Client: The target is large ribosomal subunit protein bL25 from Planctomycetia.

Target sequence: MSEAIKLRVETRDPAKNKGTGTRASRRMRAAGRVPAVIYGHKQAVVTISLSAIDARSMIAAASHLAELDLGGQTETVLIRDVQWDHLGREIIHVDFARVNKEELIETEVEIDFKGDAVGVGDGGLLQPVIRSLRVKCPAGSIPDSIKIDVSGLKLGEGIHIRDLQVPQGVVVEAEPELLVVHVVAPSQEVESTEGEAVQPEVIKPERKDKDAD

Starting minibinder: SREERLKREVERILEEYLPYANFEEFQLNIRIKKLLRRYDRSGDIEDIKYTYELALKFRDSIRRRRQ

Consultant: All structures and binding effects here are computed rather than measured, and may be mistaken.

Client: Does the L18F+I30N mutant bind the target less or more avidly than the starting design?

Consultant: Far less avidly, by prediction, so the start remains the running best. Binder Ile30, in helix 2, rests against target loop residues Ala62 and His64, while Leu18, in helix 1, grazes target Ile59 and Trp84. The mutant has no reliable placement. A polar asparagine may suit that packing site poorly, but the two mutations are not separated here.

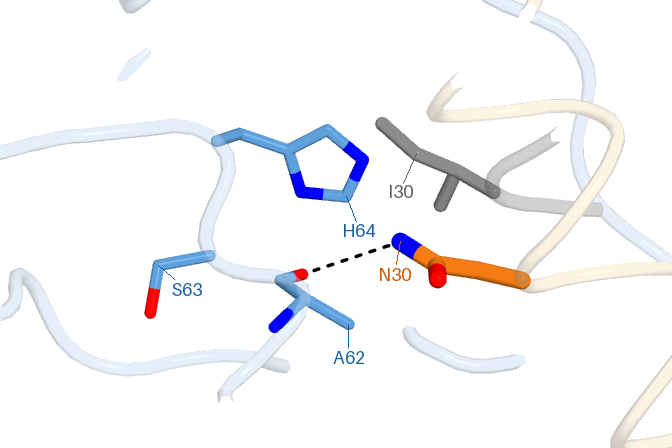
I30N beside target Ala62, Ser63 and His64, with the old side chain gray, the new one orange and target residues blue. Here and below, any dashes link polar atoms that lie close in one sampled model; the text goes by what most predictions agree on, which may be fewer bonds.

Client: Would I30M be a step backward for this binder?

Consultant: Yes, predicted binding worsens sharply, and no dependable bound structure emerges. Methionine is hydrophobic too, so greasiness alone seems insufficient. The site at target Ala62 and His64 probably prefers isoleucine's compact, branched shape.

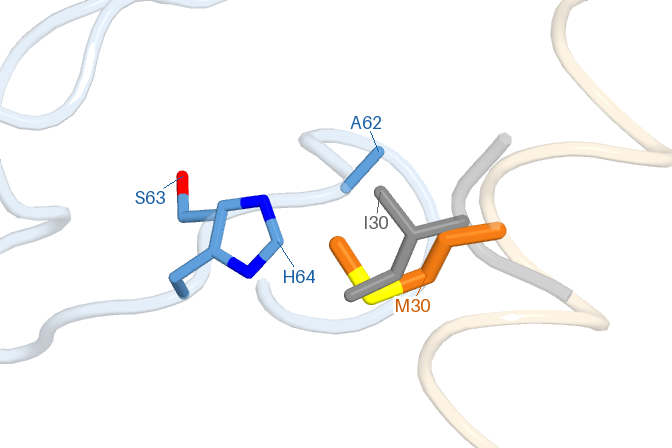
I30M beside target Ala62, Ser63 and His64.

Client: Does K33V reduce the binder's affinity for the target?

Consultant: No, it raises the predicted affinity and is carried forward. Lys33, in binder helix 2, hydrogen-bonds to the backbone of target Ile59. Valine instead sits against target Ala62, and binder Arg37 gains a hydrogen bond to the backbone of target Ala61. A small nonpolar side chain plausibly suits this alanine-rich patch.

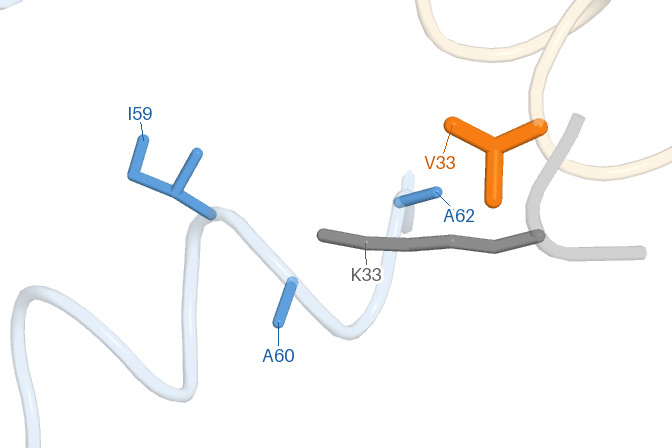
K33V with target Ile59, Ala60 and Ala62.

Client: Would the L54V mutant bind less well than the running best?

Consultant: Yes, it is expected to bind less well. Leu54, in binder helix 3, only brushes target Glu110, and valine makes no lasting contact. So faint a contact hardly explains the loss; leucine may help support the binder's own helices.

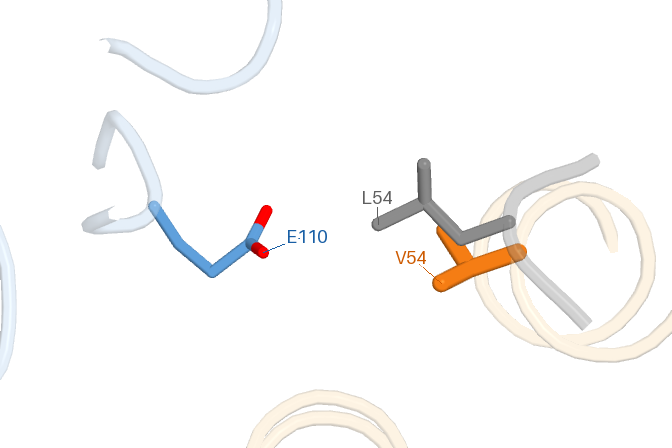
L54V near target Glu110.

Client: Does R8G+R38I bind less or more avidly than the running best?

Consultant: Much less avidly, as modelled. Arg38, in binder helix 2, hydrogen-bonds to the backbone of target Ile111 and forms a salt bridge with Asp112 while lying against it. Isoleucine keeps only the packing. Binder Arg41 picks up a bridge to Asp112 but comes near the like-charged target Lys114, and binder Tyr50 loses its hydrogen bond to target Glu110. Binder position 8 has no persistent target contact either way, though glycine could loosen helix 1 and share the blame.

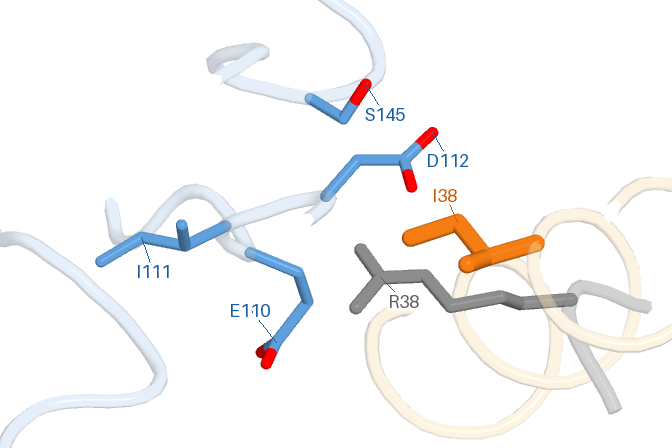
R38I with target Glu110, Ile111, Asp112 and Ser145.

Client: Would Q27I be a step backward?

Consultant: Yes, computed binding worsens greatly. Gln27, in binder helix 2, hydrogen-bonds to target His64. Isoleucine still leans on that histidine but has no polar group, which suggests that packing cannot replace the bond here.

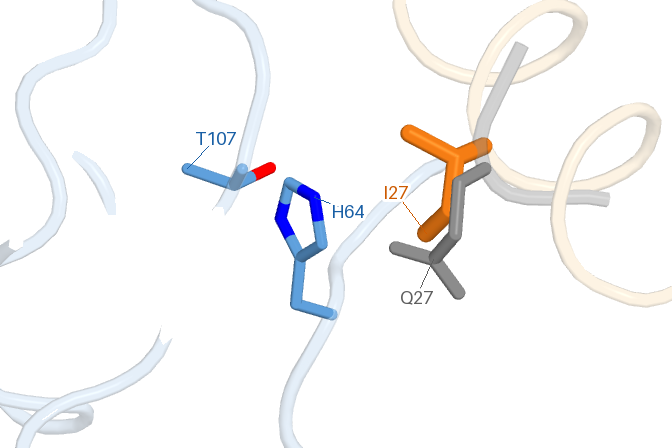
Q27I with target His64 and Thr107.

Client: Does N29Y reduce affinity?

Consultant: No, it raises the predicted affinity and joins K33V in the running best. Asn29, in binder helix 2, has no stable hold on the target. Tyrosine reaches target Ile59 and Ala62 and hydrogen-bonds to the Ile59 backbone. Its ring and hydroxyl apparently add both packing and a polar anchor without sacrificing an existing contact.

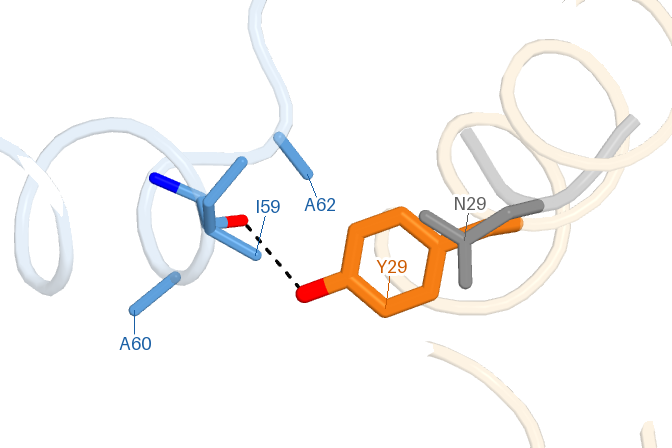
N29Y beside target Ile59, Ala60 and Ala62.

Client: Would the L54W mutant bind less well than the running best?

Consultant: Yes, less well in the predictions. Binder Leu54's glancing contact with target Glu110 disappears, and tryptophan finds no steady replacement. Since both a smaller and a larger residue do worse, leucine may simply fit the binder's fold, though the interface contacts leave this open.

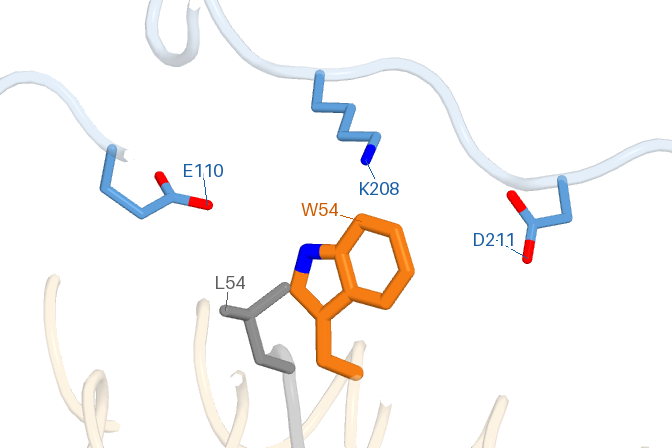
L54W with target Glu110, Lys208 and Asp211.

Client: Is binding less or more avid with R38V?

Consultant: It is predicted to be far less avid. Valine can supply neither binder Arg38's salt bridge to target Asp112 nor its side-chain reach toward the Ile111 backbone, and the mutant cannot be placed with confidence. This single mutation suggests that losing the arginine could also account for the R8G+R38I result.

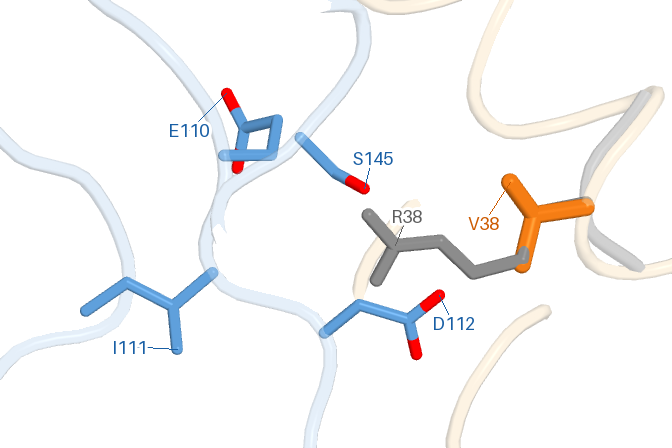
R38V laid onto the earlier design's pose, with target Glu110, Ile111, Asp112 and Ser145.

Client: Would R37E set this binder back?

Consultant: Yes, modelled binding worsens. Arg37, in binder helix 2, now hydrogen-bonds to the backbone of target Ala60 and Ala61, at the end of a helix. Glutamate keeps no regular contact. Backbone carbonyls at such a helix end generally welcome a positive hydrogen-bond donor, which probably explains the preference.

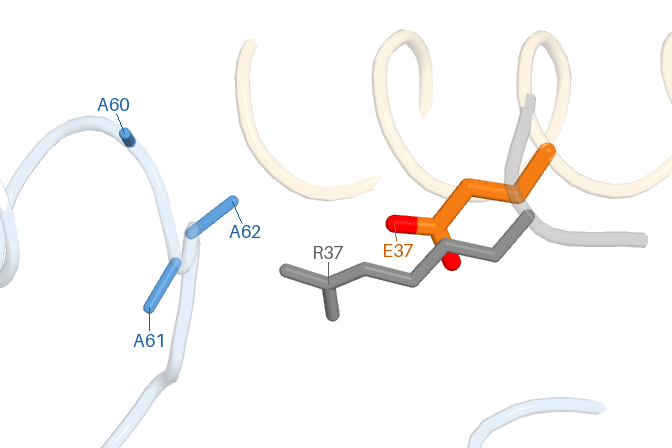
R37E beside target Ala60, Ala61 and Ala62.

Client: Does L18I+Y50R lower the binder's affinity?

Consultant: No, computed affinity rises, and both mutations enter the running best. Tyr50, in binder helix 3, hydrogen-bonds to target Glu110 and lies against it and Arg131. Arginine forms a salt bridge with Glu110 and still touches Arg131, despite their like charges. Binder Arg31 also gains a bridge to target Glu108. Meanwhile, binder position 18 goes from packing against target Trp84 to merely skimming it and Ile59. Better charge pairing with the acidic strand is a plausible cause, but neither mutation is tested alone.

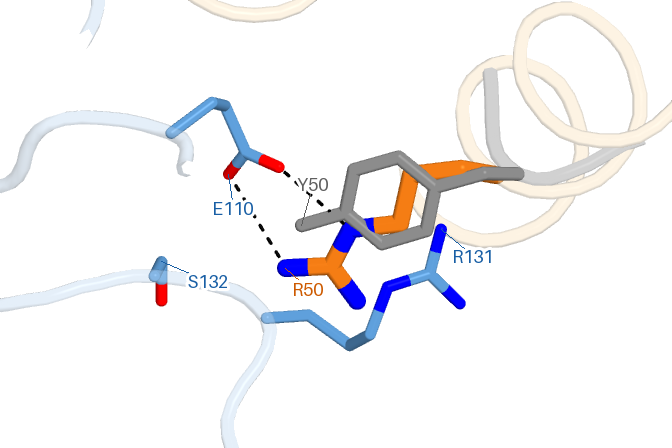
Y50R with target Glu110, Arg131 and Ser132.

Client: Would I18V+R31Q bind less well than the running best?

Consultant: Yes, it is predicted to bind less well. Arg31, in binder helix 2, rests on target Glu108 and forms salt bridges with it and Glu110. Glutamine offers just a hydrogen bond to Glu110, while binder Val18 settles against target Ile59. The lost charge is the likelier cause, although the valine may contribute.

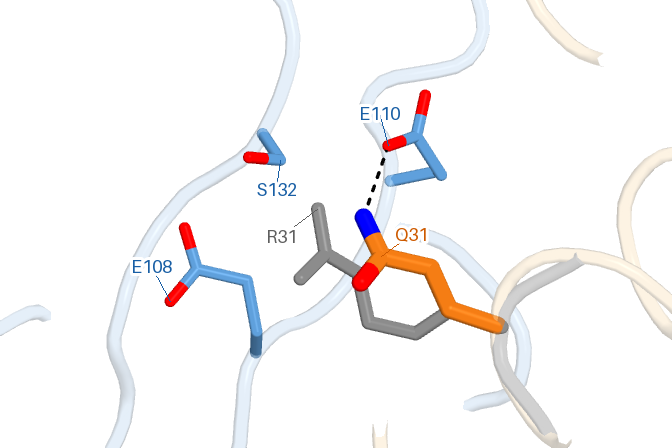
R31Q with target Glu108, Glu110 and Ser132.

Client: Does the F23S mutant bind less or more avidly?

Consultant: Far less avidly, by prediction, with no trustworthy bound arrangement. Phe23, in binder helix 2, lies across target strand residues Leu78 and Arg80. Small, polar serine presumably cannot cover the surface that the aromatic ring buries.

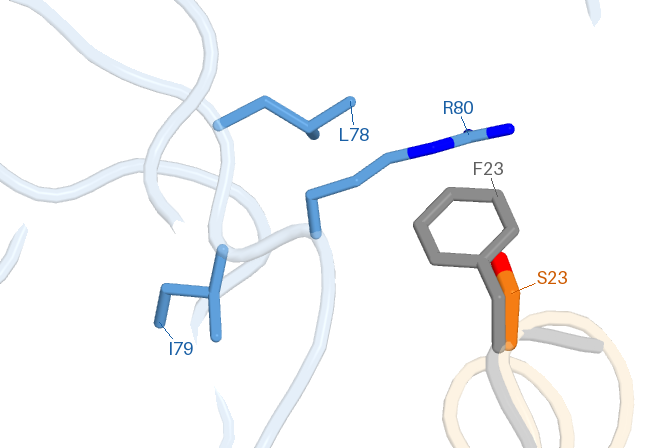
F23S laid onto the earlier design's pose, with target Leu78, Ile79 and Arg80.

Client: Would R37W be a step backward?

Consultant: Yes, a large one for predicted binding, and the mutant's position on the target is uncertain. A bulky, rigid indole probably cannot reproduce binder Arg37's bonds to the backbone of target Ala60 and Ala61. Together with R37E, this points to a need for a long, flexible, positive donor.

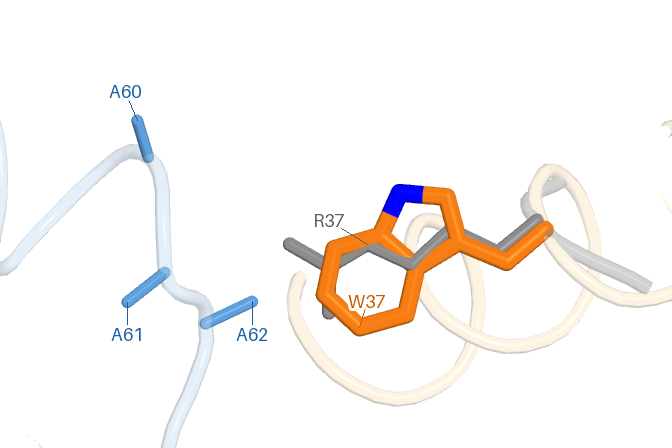
R37W laid onto the earlier design's pose, with target Ala60, Ala61 and Ala62.

Client: Does I30L+R59Q reduce affinity?

Consultant: Yes, it greatly reduces the expected affinity. Binder Leu30 keeps isoleucine's contacts with target Ala62 and His64 and adds Ser63. However, binder Gln27 loses its hydrogen bond to His64, while binder Lys34 gains one. Binder position 59, in helix 3, has no sustained target contact with either residue. Leucine's different branching may disturb the fit around the histidine, consistent with the other replacements of Ile30, though this pair does not isolate it.

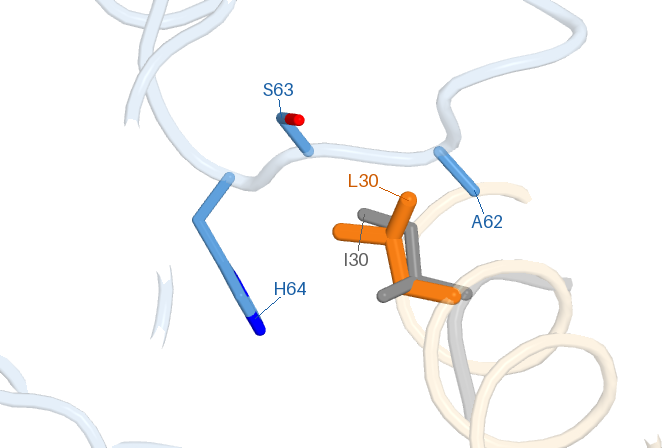
I30L beside target Ala62, Ser63 and His64.

Client: Would the R31E mutant bind less well than the running best?

Consultant: Yes, far less well as modelled, and no convincing complex emerges. Binder Arg31 pairs with target Glu108 and Glu110, so glutamate would likely turn attraction into repulsion.

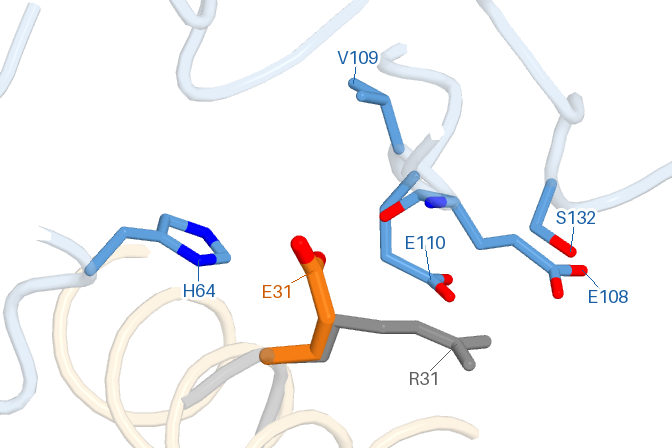
R31E laid onto the earlier design's pose, with target His64, Glu108, Glu110 and Ser132.

Client: Does R31T+R50D bind less or more avidly?

Consultant: Much less avidly, according to the predictions. Neither new residue holds a target contact, so the arginines' bridges to target Glu108 and Glu110 vanish. The binder shifts, also losing its Gln27 bond to target His64, its Lys34 bridge to target Asp144 and its Arg38 packing against target Asp112. The two arginines may help position the whole binder, but their shares cannot be separated.

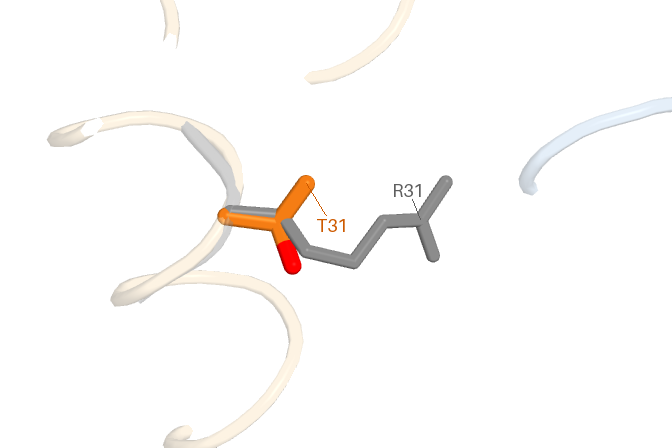
R31T with the old binder laid onto the new pose and no target residue close enough to draw.

Client: Would R59M be a step backward?

Consultant: No, predicted binding more or less stands still, and the running best keeps Arg59. Neither side chain at this binder position engages the target steadily. That tolerance supports the inference that I30L drives the loss in I30L+R59Q.

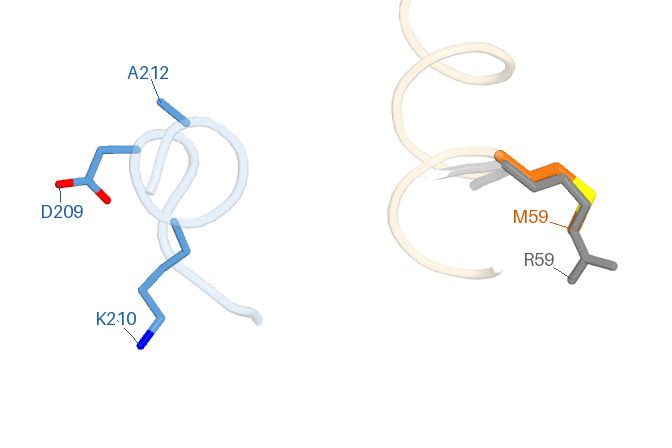
R59M with target Asp209, Lys210 and Ala212.

Client: Which design is best overall?

Consultant: The one carrying L18I+N29Y+K33V+Y50R. It is predicted to bind far better than the start, with a confidently modelled interface.

Final sequence: SREERLKREVERILEEYIPYANFEEFQLYIRIVKLLRRYDRSGDIEDIKRTYELALKFRDSIRRRRQ

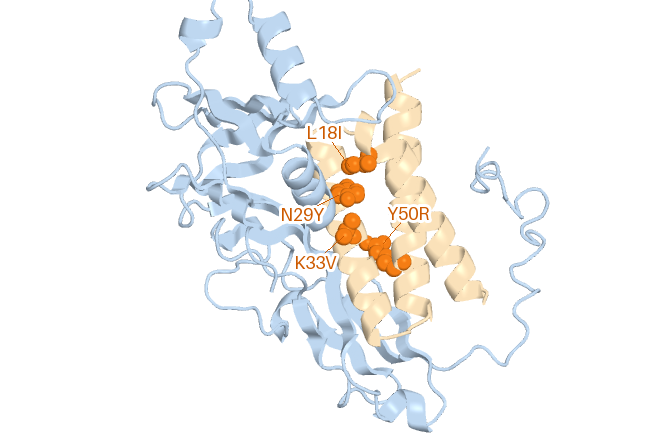
The whole final complex, with the target pale blue, the binder pale orange and side chains that differ from the start as orange spheres.

Client: What does this target want from a binder?

Consultant: The predictions favor an interface carried mainly by binder helix 2, combining close packing with positive charge. For packing, they favor an aromatic Phe23 over target Leu78 and Arg80, Ile30 against target Ala62 and His64, and Tyr29 and a small nonpolar Val33 at the target's Ile59 and Ala62 patch. Binder Gln27 supplies a polar partner for target His64.

For charge, they favor binder Arg31 facing target Glu108 and Glu110, Arg38 at target Ile111 and Asp112, and Arg37 donating to the backbone of target Ala60 and Ala61. Arg50 in helix 3 also pairs with target Glu110, though its benefit is seen only alongside Ile18. Binder Pro19, Phe26, Lys34 and Leu35 make contacts too, but no mutant tests them.

The predictions argue against removing or reversing those positive charges, trading Gln27 for a hydrophobic residue, or replacing Phe23 with something small and polar. They also discourage seemingly mild swaps at Ile30 and Leu54, where shape appears to matter as much as hydrophobicity.